Mutating a nanobody against a structural head protein

The target, a structural head protein or one domain of it: MNSLAYKTTVVFGKTYRVTGNKAFISILDSRGNICFELNIAEKKACQPCNNFRRYCSGIGIAPGDLIKKILNSVN

The starting binder, a nanobody: QVQLVESGGGMVQPGGSLRLSCAASGFTFSDYIMSWVRRAPGKGPEWVSTILPSGSIKSYAESVEGRFTISRDNAKNTLYLQMNSLKPEDTALYYCAKIGLSDGGTVTEYWGQGTQVTVSS

This is the structural model for those sequences.
């Protein structure tokens, strides 16, 4: 779905795309891979993807903390 | 200690408009995703709209898209819902919701007491 609007942000030198479509809030990396997805209507979050978790481990941050920083940095 | 106080509800004729407000206190409002949820008589909760912390991304249920606009004023700790072209099926108790997210993937919601919107034909 290439027609969805998104906002980009840079956190710790990496670019993320954040989208909202219906009840979903999604964070994607610069290649379009889903890092994290939240379904507000069903009160359900996906687990952060393995690549995202590995990146967080490598820089010493909890995945939830990085997700929060990303969502708070989108203008 | 979290407080969410909705206001601005009332009775309106079909086609009318209302603006709901939600005054937030007891947390750092600008850090949180906020939503509006409604509950029509005899029905379960229905998600209406969501807004990101900065206000940069907004989303809407299909039933209200094009008619409702969510917004926030982070300096005033206030969430808004502008409702235009109201229909009888919009009659419901409207709640402001603070959306929390745990590292374990659990979505938590804190709701206010609600404000009644009645659209009478």
């Amino acid at each position: 779905m290439n027609s969805l609007a998104y906002k980009t942000t840079v956190v710790f030198g990496k670019t993320y795309r954040v989208t909202g479509n219906k009840a979903f809030i999604s964070i994607l990396d610069s290649r379009g891979n889903i890092c994290f997805e939240l379904n507000i209507a069903e009160k359900k979050a996906c687990q952060p993807c393995n690549n995202f978790r590995r990146y967080c481990s490598g820089i010493g941050i909890a995945p939830g903390d990085l997700i929060k920083k990303i969502l708070n940095s989108v203008n | 200690q979290v407080q969410l106080v909705e206001s601005g509800g009332g009775m309106v004729q079909p086609g009318g408009s209302l603006r709901l407000s939600c005054a937030a206190s007891g947390f750092t409002f600008s850090d949180y995703i906020m939503s509006w949820v409604r509950r029509a008589p005899g029905k379960g909760p229905e998600w209406v709209s969501t807004i990101l912390p900065s206000g940069s991304i907004k989303s809407y249920a299909e039933s209200v898209e094009g008619r409702f606009t969510i917004s926030r004023d982070n300096a005033k700790n206030t969430l808004y819902l502008q409702m235009n072209s109201l229909k009888p099926e919009d009659t419901a108790l409207y709640y402001c919701a603070k959306i929390g997210l745990s590292d374990g993937g659990t979505v938590t919601e804190y709701w206010g007491q609600g404000t009644q919107v009645t659209v009478s034909s």

Residues are numbered sequentially along each chain, not by an antibody scheme. In the starting model, the binder's CDR2 lay against target K7, V18, T19, K22, I25, V74 and N75. Its CDR3 covered the hydrophobic target residues F36, L38 and I40 and reached K43 and K44. Framework W47 rested on target K22, A23 and A41, while binder E65 and E109 formed salt bridges with target K22 and K43, respectively. All structures and outcomes here were computed, not measured in an assay.

The first trial was V107I, and the thing to know is that it left the predicted interaction about the same. In CDR3, valine had sat against target L38, K43 and K44, and isoleucine met the same residues. The extra methyl group was tolerated without evident benefit, even though binder P53 picked up target N72. Valine stayed.

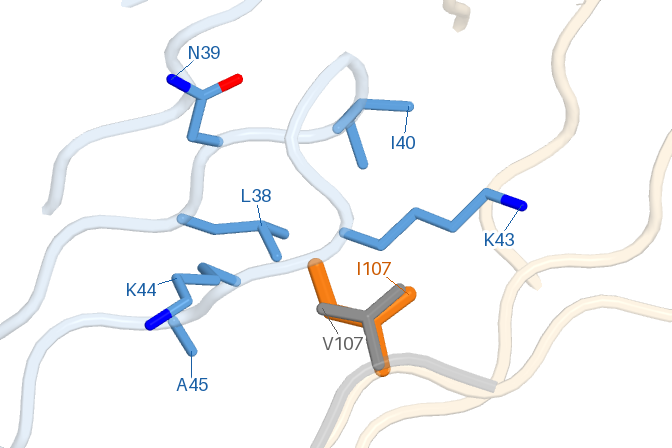
V107I, with the old side chain in gray, the new one in orange, and target residues including L38, K43 and K44 in blue. Dashes in these pictures mark polar contacts in a single prediction; the discussion ignores those that don't recur across predictions.

Bearing S56R, I57Q and V107E, the binder in the second trial was predicted to bind far less strongly. It could not be placed reliably, so only the old contacts offered clues. Binder S56 had hydrogen-bonded to the backbone of target V74, binder I57 had leaned on target K7, V18 and T19, and binder V107 had covered target L38. Making two hydrophobic side chains polar and putting arginine near a target lysine could each have hurt. None was kept.

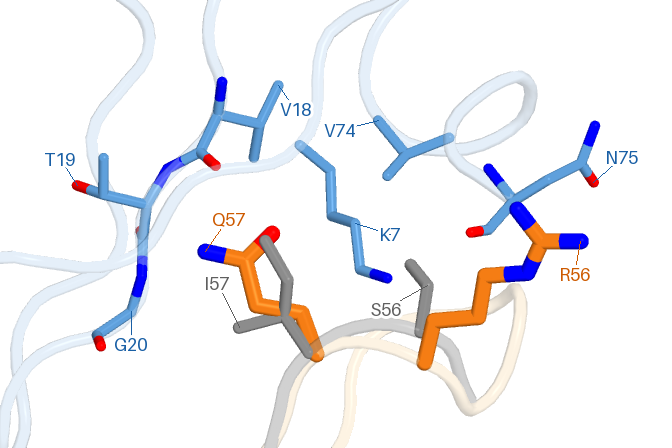
S56R and I57Q laid onto the earlier design's pose, near target K7, V18, T19 and V74.

The third trial took V107E alone, and this mutant looked like a step backward in predicted binding. Its placement was also uncertain. Glutamate might seem a natural partner for target K43 and K44, but lysine has a long hydrocarbon stem, and those stems together with target L38 probably made a surface better suited to valine or isoleucine. The mutation was dropped.

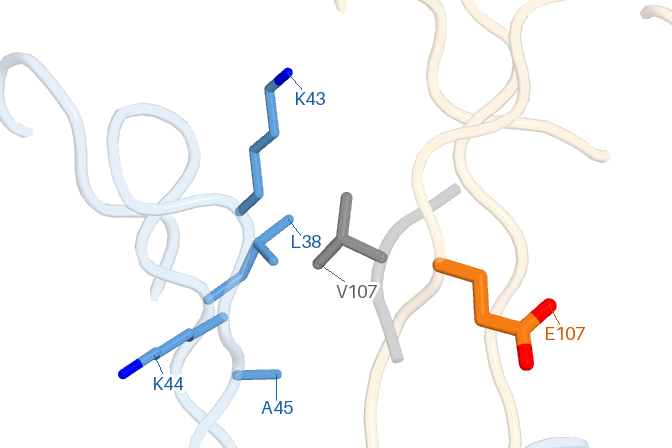
V107E beside target L38, K43, K44 and A45.

The fourth trial evaluated I57R, L101F and V107I, and the modelled binding was far weaker than that of the best design so far. No dependable pose emerged. V107I had been harmless alone, which cast suspicion on the other mutations. Arginine at 57 may have been repelled by target K7, or phenylalanine at 101 may have fitted poorly where leucine had met target F36. The set was discarded.

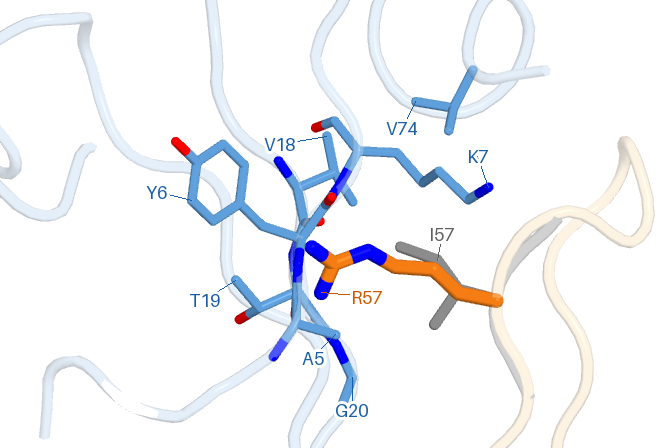
I57R laid onto the earlier design's pose, near target K7, V18 and T19.

The T50D variant of the fifth trial was built from the still unchanged starting design, and it was predicted to be much the weaker binder. T50, in CDR2, had only grazed target I40. The variant had no trustworthy pose, but a plausible reading is that aspartate brought a charge into a nonpolar spot, where it would lose its water without gaining a partner. It was rejected.

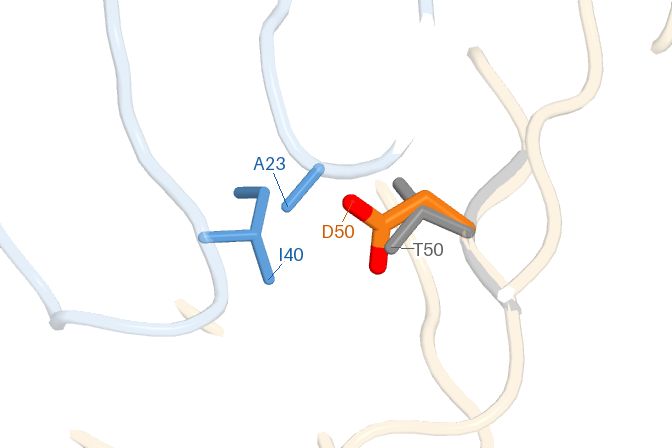
T50D laid onto the earlier design's pose, near target A23 and I40.

When F29L, T50W and L52I were made in the sixth trial, predicted binding improved. Tryptophan at 50 spread across target G20, A23, I25 and I40 and hydrogen-bonded to the backbone of target K22, apparently filling space that threonine had left empty. Binder residue 52 loosened its hold on target I25, which binder I33 now contacted, and binder P53 settled against target L71 and N72. Residue 29, in CDR1, had no consistent contact before or after. Tryptophan was the likeliest contributor, though this trial could not separate the mutations. All three were carried forward.

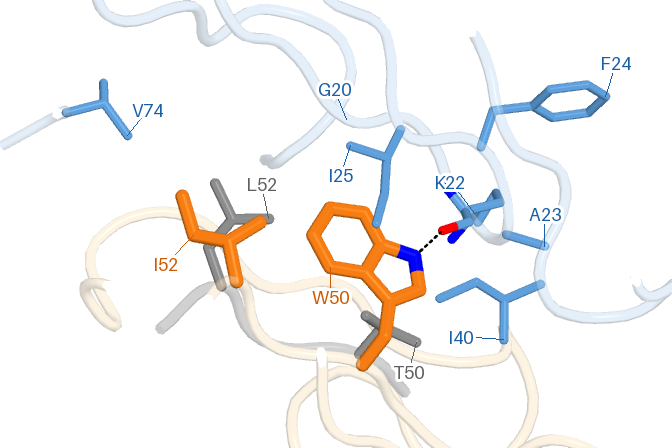
T50W and L52I among target G20, K22, A23, I25, I40 and V74.

The seventh trial was G104R, which strengthened the predicted interaction. The glycine, in CDR3, had made a backbone hydrogen bond to target Q47, whereas arginine merely brushed target P48, P63 and G64. Elsewhere, binder I52 closed in on target V74. These contacts did not clearly explain the gain, but R104 joined the best design so far.

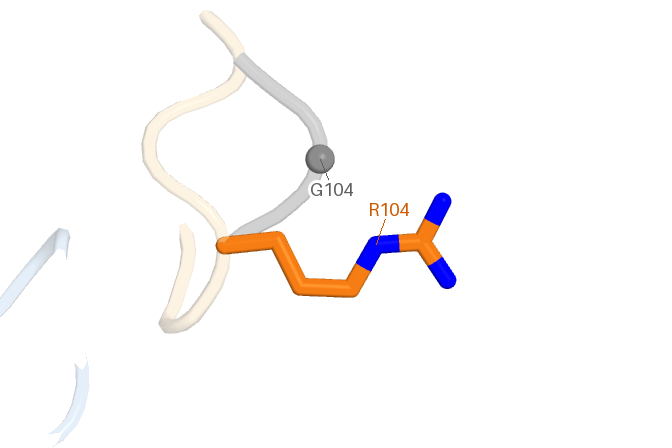
G104R with the old binder laid onto the new pose, and no target residue near enough to be drawn.

Carrying P53Y, I57H and D103I, the binder in the eighth trial was expected to bind less strongly. Tyrosine at 53 reached only what proline had, target L71 and N72. Histidine at 57 kept target K7 but lost V18, and binder S54 lost its hydrogen bond to target V74. Isoleucine at 103 removed a negative charge near target D65 and preserved the backbone hydrogen bond to target G64. Any relief from that was perhaps outweighed by the losses in CDR2, and the set was dropped.

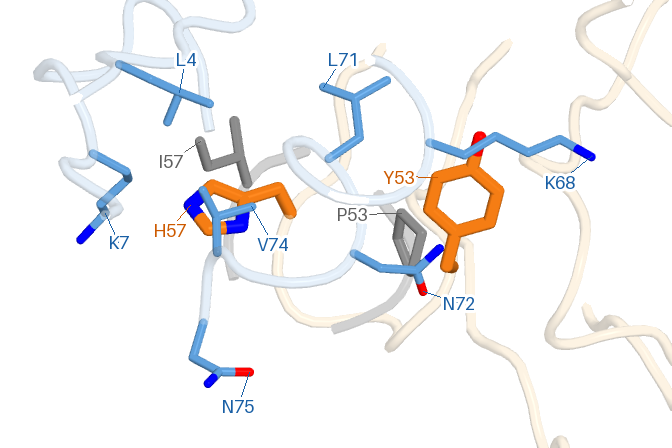
P53Y and I57H with target K7, L71, N72 and V74.

In the ninth trial, the G105L mutant looked like an improvement in computed binding. Glycine had hovered at the edge of a largely nonpolar patch formed by target F36, A45, P48, G64 and I67. Leucine made firm contact with target P48 and I67, probably burying surface that glycine, having no side chain, could not cover. It was kept.

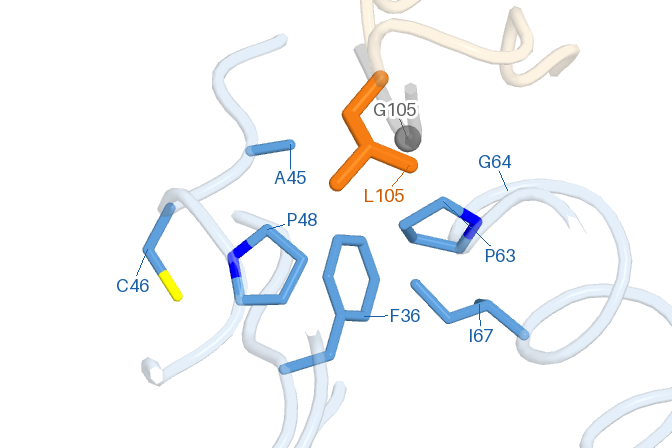
G105L facing target F36, A45, P48 and I67.

The tenth trial tested W50T, G100E and R104S, and predicted binding was weaker than for the best design so far. Threonine at 50 held on to target I40 but gave up G20, A23, F24, I25 and the hydrogen bond to K22. Binder residue 100 stayed clear of the target in both forms, and serine at 104 only skimmed target R53, where arginine by now had no lasting contact at all. The missing ring seemed the most likely cause, and nothing was retained.

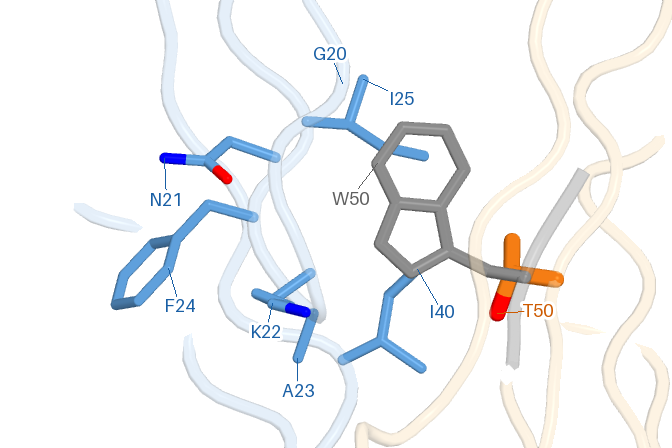
W50T beside target G20, A23, F24, I25 and I40.

The eleventh trial built S56M from the best design so far, and the variant was the weaker binder in the prediction. Serine, in CDR2, had touched target K7 and hydrogen-bonded to the backbone of target N75. Methionine lay against both but lost the bond, and binder S54 lost its contact with target N75. A small hydroxyl apparently served better here than hydrophobic bulk, so serine stayed.

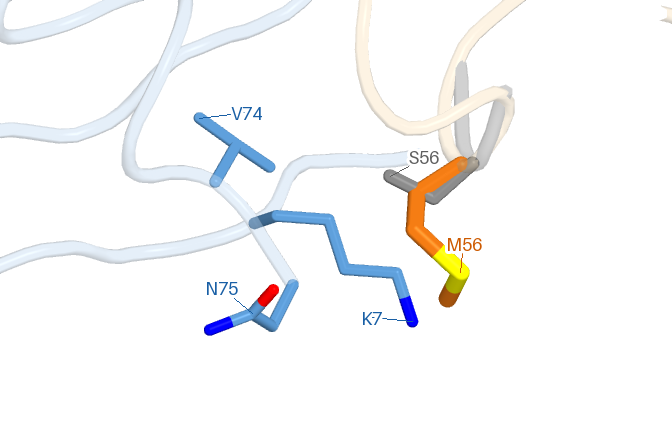
S56M near target K7, V74 and N75.

With W50T made alone in the twelfth trial, predicted binding was compromised. The broad contact with the target from G20 to I25 disappeared, leaving a faint touch on I40, and binder I33 also came away from target I25. Binder I52 shifted onto that residue without making up the difference. This reversal isolated the value of the tryptophan, which was retained.

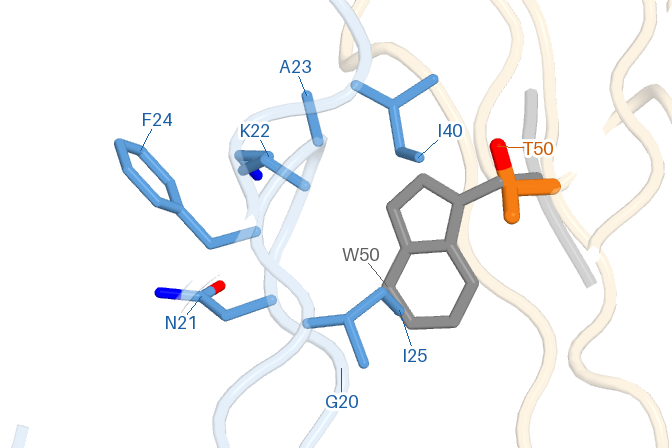
W50T with target K22, A23, F24, I25 and I40.

The thirteenth trial combined L29F, W50T and L105G, which greatly weakened the predicted interaction. Binder position 50 was again reduced to contacting target I40, and position 105 let go of target P48 and I67. The drop was larger than for W50T alone, as would fit the loss of two separate hydrophobic anchors, although an indirect effect of residue 29 could not be excluded. The variant was set aside.

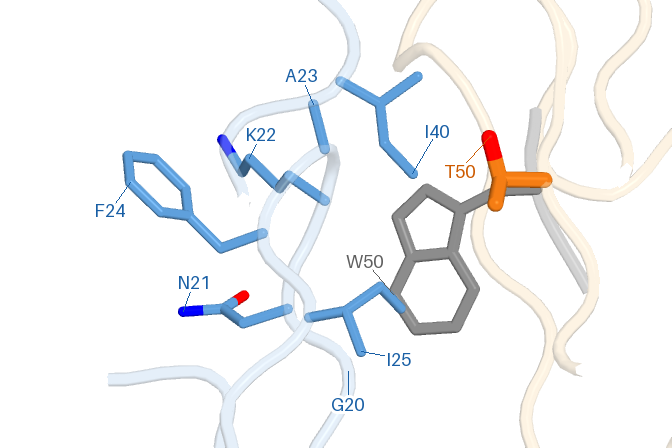
W50T next to target G20, A23, I25 and I40.

Bearing D31H, the binder in the fourteenth trial bound with essentially unchanged predicted strength. Either side chain at this CDR1 position only just reached target N72, suggesting a tolerant spot on the rim. Small shifts elsewhere, including a new salt bridge between binder D103 and target K68, brought no net gain. Aspartate remained.

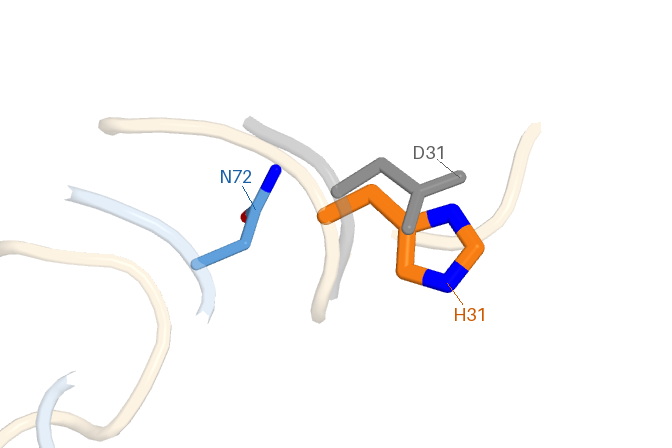
D31H beside target N72.

The P53L mutant of the fifteenth trial looked like a setback for modelled binding. Proline had rested on target L71 and N72, but leucine kept only N72, and binder I52 slipped off target V74. The compact proline ring may have fitted this helix better or held CDR2 in a useful shape. It was left in place.

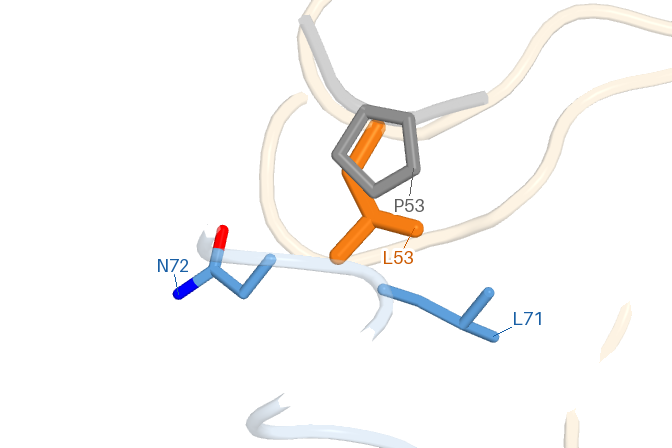
P53L against target L71 and N72.

The sixteenth trial evaluated S30G, L101F and R104S, and this binder was computed to bind more weakly than the best design so far. Phenylalanine at 101 kept target F36 and added L38, but the hydrogen bond from its backbone to target K68 was lost. Glycine at 30 gave up a glancing contact with target N72, and neither residue at 104 engaged the target steadily. Since arginine had helped earlier without an obvious contact, the blame could not be pinned on phenylalanine. All three were dropped.

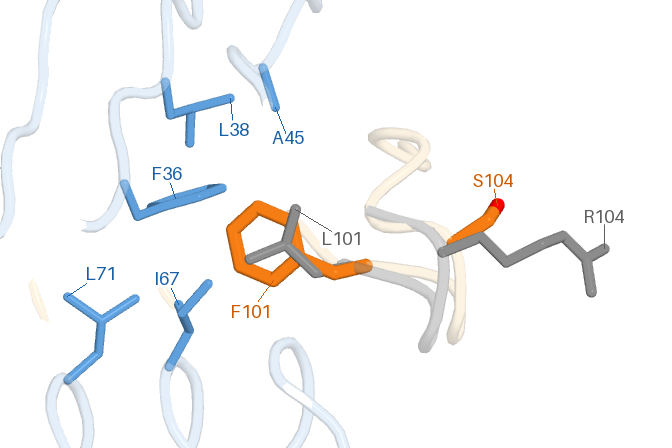
L101F and R104S, with target F36, L38, I67 and L71.

The W50Y variant of the seventeenth trial was predicted to be neither stronger nor weaker than the best design so far. Tyrosine covered target A23, F24, I25 and I40, missing only G20, and hydrogen-bonded to the backbone of target F24 instead of K22. Another large aromatic with a hydrogen-bond donor could apparently do the same job. Tryptophan was kept.

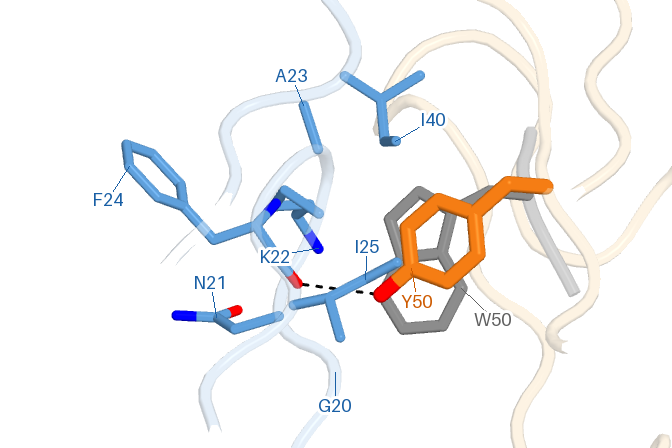
W50Y among target K22, A23, F24, I25 and I40.

The best design overall came from the ninth trial and carried F29L, T50W, L52I, G104R and G105L. It was predicted to bind far better than the starting nanobody, and its interface was modelled with confidence.

Its sequence: QVQLVESGGGMVQPGGSLRLSCAASGFTLSDYIMSWVRRAPGKGPEWVSWIIPSGSIKSYAESVEGRFTISRDNAKNTLYLQMNSLKPEDTALYYCAKIGLSDRLTVTEYWGQGTQVTVSS

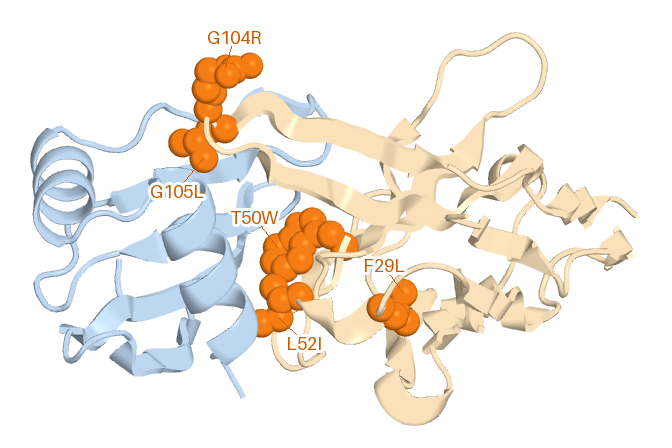
The whole final complex, with the target in pale blue, the binder in pale orange, and the side chains that differ from the start as orange spheres.

Against this target, the predictions favored two anchors. One was a large aromatic, tryptophan or tyrosine, at binder position 50, covering target A23, F24, I25 and I40 and bonding to the nearby backbone. The other was leucine at 105, against target P48 and I67. Both replaced small residues that had scarcely reached a nonpolar surface. Around them, the predictions favored proline at 53, serine at 56, valine or isoleucine at 107 and, for unclear reasons, arginine over glycine at 104. Binder I57 and L101 were changed only within losing combinations, so keeping them aliphatic was the cautious reading. Binder W47, I99 and the salt-bridging E65 and E109 also contributed contacts but were never varied.

The predictions argued against acidic residues at 50 or 107, even with target lysines close by, against shrinking either anchor, and against adding bulk at 53 or 56, where compact side chains already seemed to fit.